# Side-chain swaps in a minibinder against the organic hydroperoxide resistance regulator

The target is the bacterial organic hydroperoxide resistance transcriptional regulator: MTEEVLQLSAQVCFPLYAASRKITQQYTKYLTPLDLTYPQYLVLLVLWEEGTLMVNAIGERLYLDSGTLTPLLKRMETKELLTRIRCKEDERVMWITLTEKGKQLEEKAKEIPLQLKETIPLSTQEFETLKTLTYKILNQEQITK

The starting design is an 80-residue minibinder: QSLREIIREIAIQRLNRIADQLEEIQKDVMGQIREIEARHHHHHHLSREEEERLRALRRLALIINQAITDIEEIIIILRQ

Two binder helices form the interface. Helix 1 runs past target Pro71, Arg75 and Lys79 toward Pro33 and Asp35. Helix 2 extends from target Thr28 and Thr32, across Thr37, Pro39 and Gln40, to Gly67 and Thr68.

All structures and binding effects here are model predictions, and experiments might show something different. Every swap is in the binder, and each variant is built from and compared with the baseline, the best design up to that point.

## The center of the site and its flanks

The first variant combines A61F and E72S. Binder Ala61 only grazes target Thr32. Binder Glu72 hydrogen-bonds to target Thr37 and Gln40, forms a salt bridge with Arg75, and lies against the target's Pro39 and Leu72. Predicted affinity decreases sharply, and the binder can no longer be placed reliably. Serine is probably too short to sustain the glutamate's polar network, although the bulky phenylalanine may also contribute.

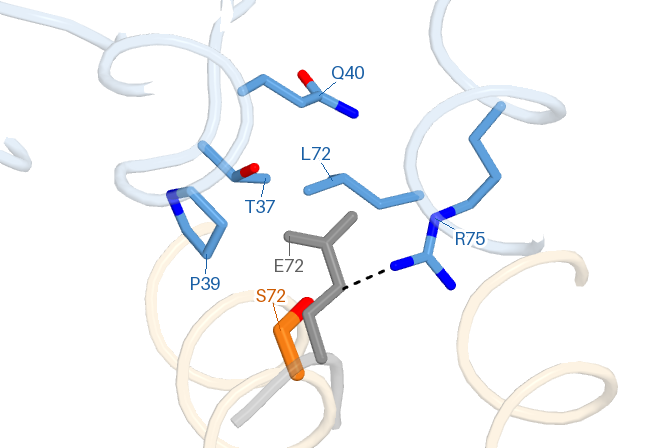
The E72S swap, with the old side chain in gray, the new one in orange, and target Thr37, Pro39, Gln40, Leu72 and Arg75 in blue. Only one of the repeated predictions is pictured each time, with dashes for its possible hydrogen bonds; the text counts only contacts that most of the models share.

L62T and E73Y replace a leucine resting on target Thr28 and Thr32 and a glutamate at the fringe of target Tyr38 and Pro39. The variant scores about level with the baseline and is not kept. Binder Thr62 makes only faint contact, while Tyr73 reaches target Thr24, so a small loss and a small gain may cancel.

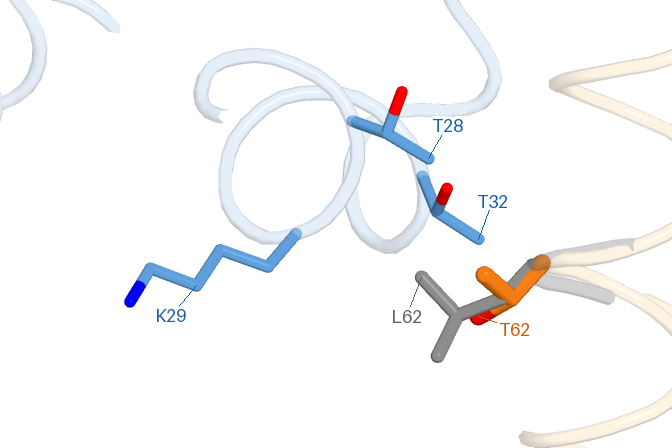
L62T beside target Thr28, Lys29 and Thr32.

E23Q is paired with E72K, which again alters the glutamate bonded to target Thr37, Gln40 and Arg75. Binder Glu23 forms a salt bridge with target Lys79 and a hydrogen bond with Gln40, but sits near the like charge of Asp35. This pair scores far below the baseline and yields no trustworthy complex. Placing a positive lysine next to target Arg75 is a likely cause.

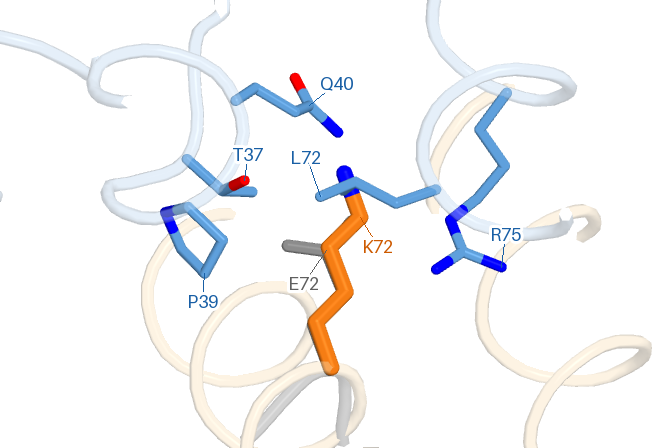
E72K, with the variant laid onto the earlier design's pose, among target Thr37, Gln40 and Arg75.

E72Q removes the charge from the same central contact, and R79G removes an arginine that lies on target Gly67 and Thr68 and hydrogen-bonds to the Gly67 backbone. Predicted affinity decreases. Binder Gln72 keeps its contacts with target Thr37 and Pro39 but loses Gln40 and Arg75, and binder Gly79 hardly reaches the target. Either loss could account for the result.

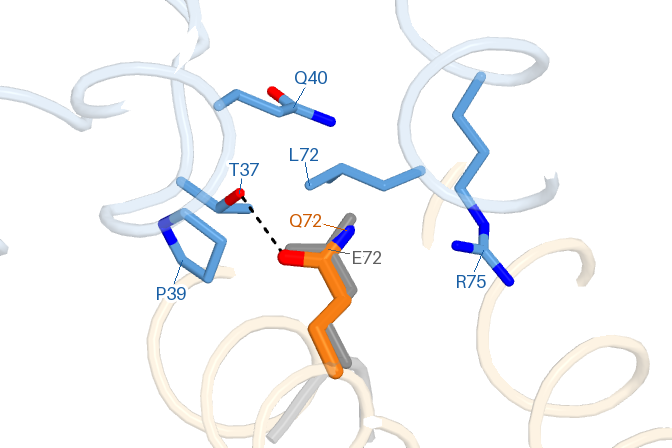
E72Q with target Thr37, Pro39, Gln40 and Arg75.

The next variant carries E23K, R34K and E72L. The two glutamates pair with target Lys79 and Arg75, respectively, while binder Arg34 only brushes target Pro33 and Asp35. A large decrease in predicted affinity follows, with no dependable binding geometry. Plausibly, binder Lys23 repels target Lys79, and the new leucine cannot satisfy the polar groups that surrounded the glutamate.

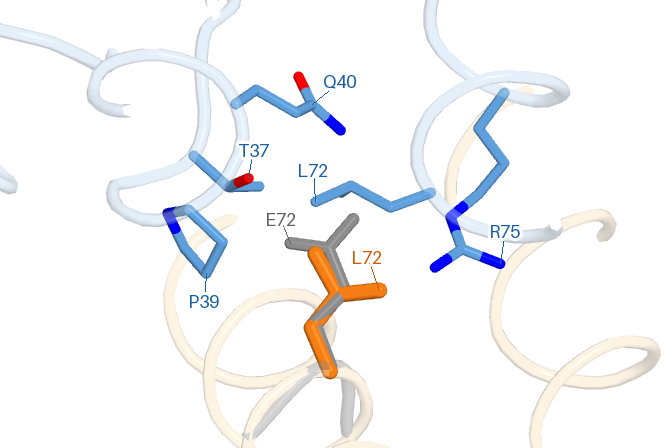
E72L, with the variant superimposed on the earlier design's pose, near target Thr37, Gln40 and Arg75.

N16E and D20N alter the helix 1 partners of target Arg75. Binder Asn16 hydrogen-bonds to it and touches target Pro71, and binder Asp20 forms a salt bridge with it. The variant scores far below the baseline, which remains the starting design. Its placement is too uncertain to assign contacts, but the result suggests that moving the negative charge one helical turn does not preserve the arrangement around the arginine.

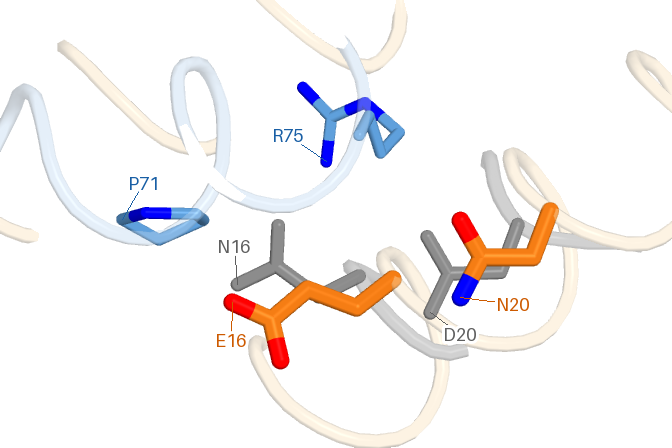
N16E and D20N beside target Pro71 and Arg75.

L62F and R79H act at opposite ends of the helix 2 contact surface, where the leucine meets target Thr28 and Thr32 and the arginine meets target Gly67 and Thr68. Predicted affinity is essentially unchanged, and the baseline stands. Binder Phe62 lies against target Thr28 and Lys29, and binder His79 reproduces the arginine's packing and backbone hydrogen bond. Neither position appears to need its original side chain.

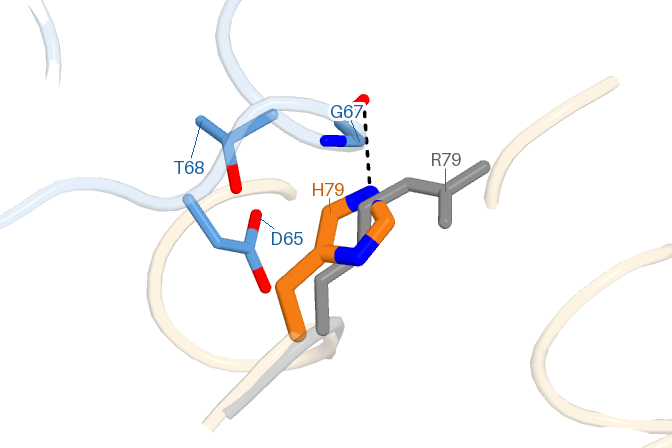
R79H with target Asp65, Gly67 and Thr68.

## The surfaces around target Tyr38 and Lys79

T69Q replaces a threonine that skims target Thr37, Tyr38 and Pro39, and I75V shortens a residue with no stable target contact. Predicted affinity increases, and both swaps enter the baseline. Binder Gln69 settles against that target stretch and hydrogen-bonds to the Tyr38 backbone, while binder Asn65 gains a hydrogen bond to target Thr32. Glutamine's longer reach is the likeliest explanation, though the swaps are not tested separately here.

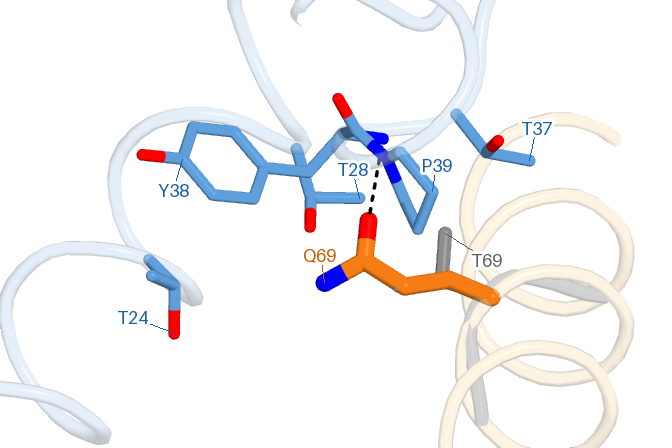
T69Q with target Thr28, Thr37, Tyr38 and Pro39.

On this baseline, E23L replaces the glutamate that bonds to target Gln40 and Lys79 near Asp35, and L62M replaces a leucine touching target Thr28. The variant scores about the same and is set aside. Binder Leu23 lies along target Arg75, Thr78 and Lys79, and binder Met62 shifts to target Lys29. Nonpolar packing and relief of charge repulsion may roughly repay the lost polar bonds.

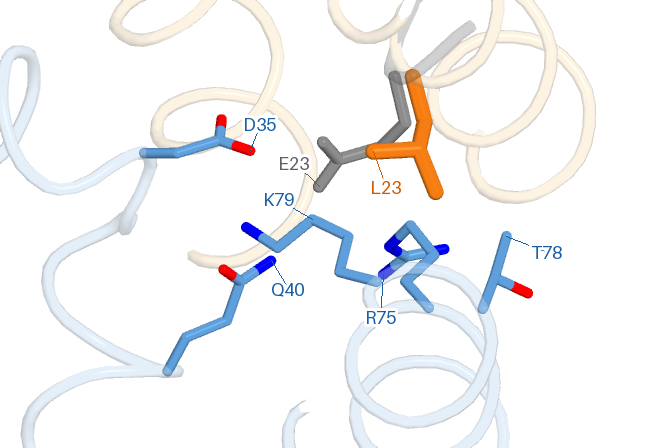
E23L among target Asp35, Gln40, Arg75, Thr78 and Lys79.

Q69T reverts the glutamine bonded to the target Tyr38 backbone, while E73F replaces a glutamate that has no persistent contact. There is no appreciable change in predicted affinity, so the baseline keeps Gln69. The backbone bond disappears, but binder Phe73 covers target Thr24, Tyr38 and Pro39. Hydrophobic contact from position 73 seems to compensate for what position 69 gives up.

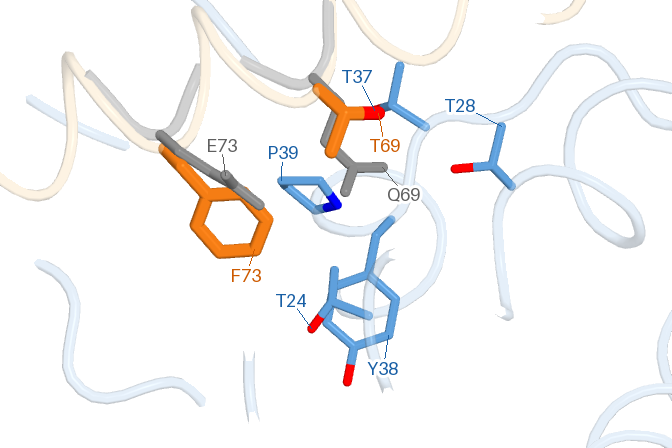
Q69T and E73F with target Thr24, Thr37, Tyr38 and Pro39.

R14E, E23L and E73M come together next. Of the original residues, only Glu23 engages the target steadily, at Gln40, Arg75 and Lys79. The variant scores above the baseline and replaces it. Binder Leu23 again lies along target Arg75, Thr78 and Lys79, binder Met73 meets target Pro39, and binder Gln69 gains a hydrogen bond to target Thr28. Because E23L gives no net gain alongside L62M, the new packing at position 73 is a plausible contributor, but a charge effect from R14E cannot be excluded.

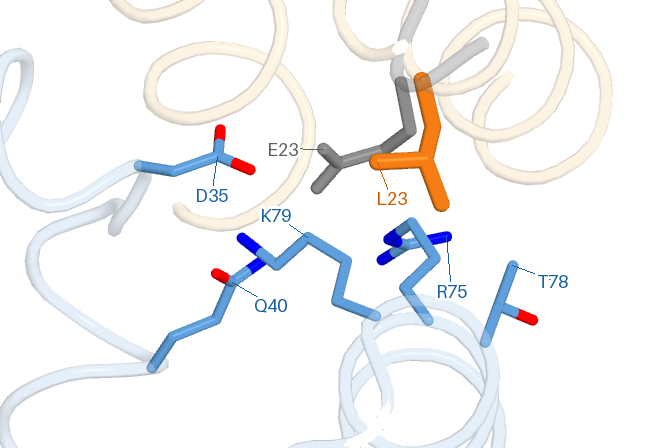
E23L shown with target Arg75, Thr78 and Lys79.

## Helix 2 along target Thr28 to Gln40

D70I changes a residue without a stable contact, and E72T changes the glutamate linking target Thr37, Gln40 and Arg75. Predicted affinity decreases steeply, and no reliable bound arrangement emerges. Like serine, threonine probably lacks the reach and charge to serve those partners.

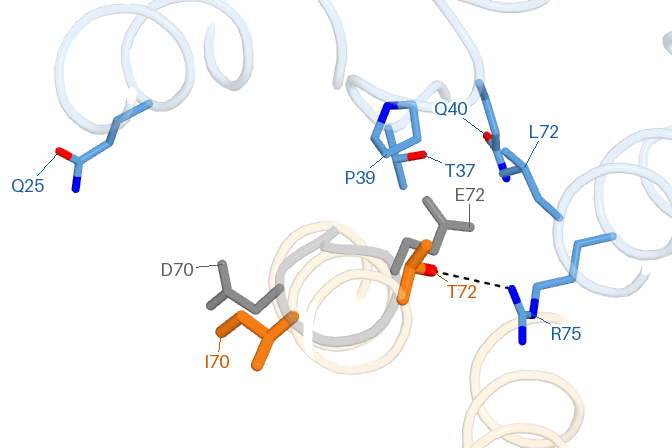
E72T and D70I with target Gln25, Thr37, Gln40 and Arg75.

L62R, Q66E and E72D alter, in order, the leucine on target Thr28 and Thr32, a glutamine hydrogen-bonded to Thr28, and the central glutamate. The result scores far below the baseline. Binder Asp72 retains the bonds to target Thr37 and Arg75 but loses the Gln40 bond and much of the packing. Binder Glu66 no longer hydrogen-bonds to target Thr28, and binder Arg62 rests only on target Thr32. Negative charge alone may be insufficient at position 72, though the other swaps could share the cost.

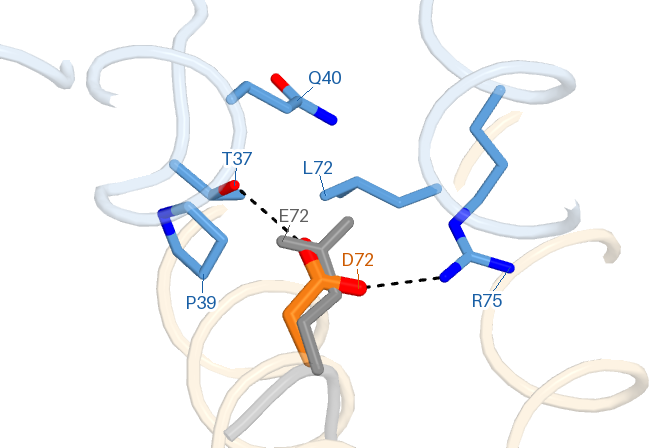
E72D among target Thr37, Pro39, Gln40 and Arg75.

## Helix 1 and the rim of the site

Q26M replaces a glutamine in glancing contact with target Asp35, and D28P replaces an aspartate with no steady partner on the target. Predicted affinity increases, and both are carried forward. Binder Met26 only grazes target Thr32 and Asp35, and binder Pro28 stays out of the interface, but binder Arg34 gains a hydrogen bond to the target Pro33 backbone. Proline usually disturbs a helix and might adjust this one, yet the contacts do not clearly explain the gain.

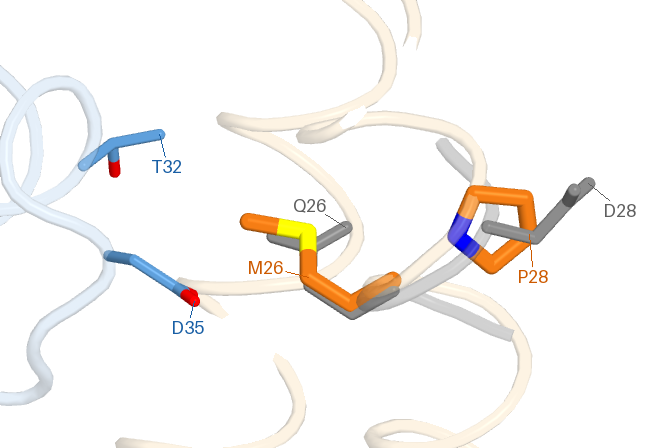
Q26M and D28P with target Thr32 and Asp35.

Q1P, R39K and R59E all change residues that lack lasting target contacts. The variant scores on a par with the baseline and is not adopted. The new residues also stay clear of the target, consistent with the neutral result.

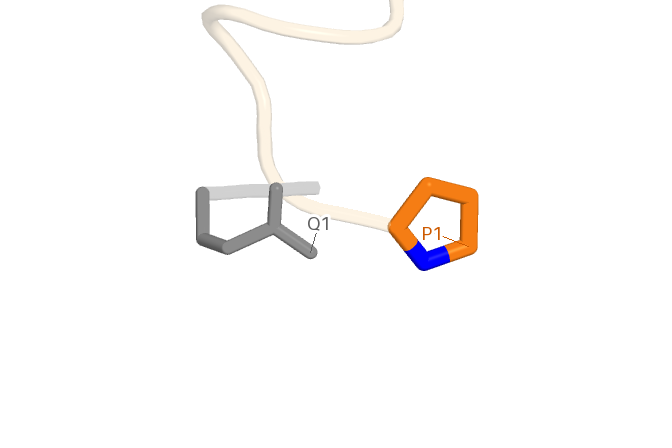
Q1P, with the old binder laid onto the new pose and no target residue close enough to draw.

D20Q and M30I replace the aspartate salt-bridged to target Arg75 and a methionine resting on target Asp35. This variant scores below the baseline. Binder Ile30 preserves the Asp35 contact, whereas binder Gln20 scarcely meets target Arg75 and Thr78. Loss of the polar link to the arginine is the more likely cause, and a new hydrogen bond from binder Gln66 to target Gln25 apparently does not offset it.

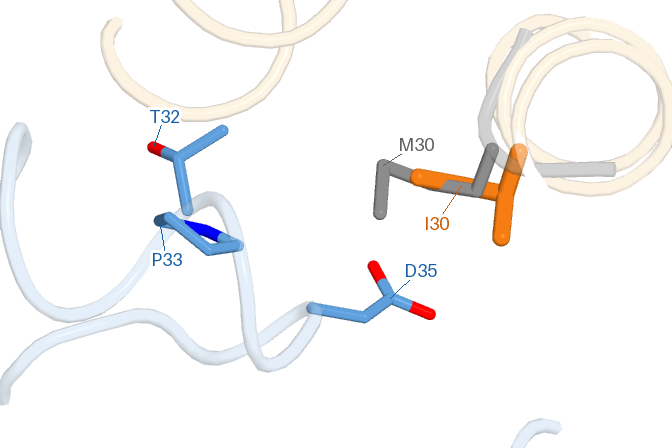
M30I beside target Thr32, Pro33 and Asp35.

Q1P returns with L62M, changing the noncontacting first residue and the leucine on target Thr28. Predicted affinity holds about steady, and neither swap is kept. Binder Met62 spreads over target Thr28, Lys29 and Thr32, so extra contact at this rim seems to be worth little.

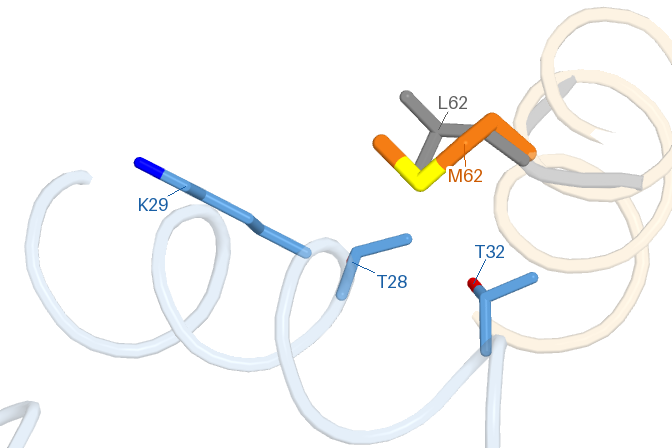
L62M with target Thr28, Lys29 and Thr32.

D20N is combined with L62M, altering the salt bridge to target Arg75 and the same Thr28 contact. The variant scores roughly even with the baseline, which stays in place. Binder Met62 packs as in the preceding variant, and binder Asn20 hydrogen-bonds to target Arg75, apparently an adequate substitute for the salt bridge. This points to N16E, alone or in combination, as the source of the earlier N16E and D20N loss, although the baselines differ.

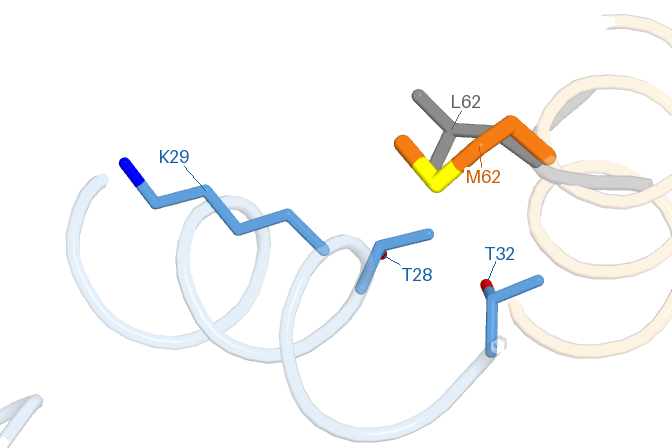
L62M alongside target Thr28, Lys29 and Thr32.

## The interface as a whole

The best design carries R14E, E23L, Q26M, D28P, T69Q, E73M and I75V. It scores far above the starting design, and its interface is predicted with confidence.

Its sequence is: QSLREIIREIAIQELNRIADQLLEIMKPVMGQIREIEARHHHHHHLSREEEERLRALRRLALIINQAIQDIEMIVIILRQ

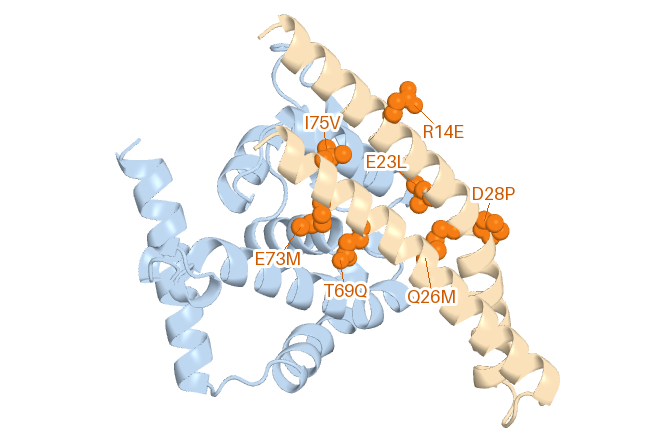
The final complex, with the target in pale blue, the binder in pale orange, and side chains that differ from the start as orange spheres.

Above all, the predictions favor glutamate at binder position 72, where its length and charge suit target Thr37, Gln40 and Arg75 together. Every variant that replaces it scores lower, although each also carries other swaps. On helix 1, they favor further polar partners for target Arg75: binder Asn16, and aspartate or asparagine at position 20.

Around this center, the models favor glutamine at binder position 69 to reach the target Tyr38 backbone, and a hydrophobic residue at 73 against target Pro39. Leucine at binder position 23 is compatible with the nonpolar stems of target Arg75 and Lys79. Binder position 62 tolerates varied side chains, and 79 accepts arginine or histidine. Binder Met26 and Pro28 are favored as a pair, for unclear reasons.

The predictions argue against shortening or neutralizing binder Glu72, placing positive charge opposite target Arg75 or Lys79, and giving up helix 1's polar bonds to target Arg75.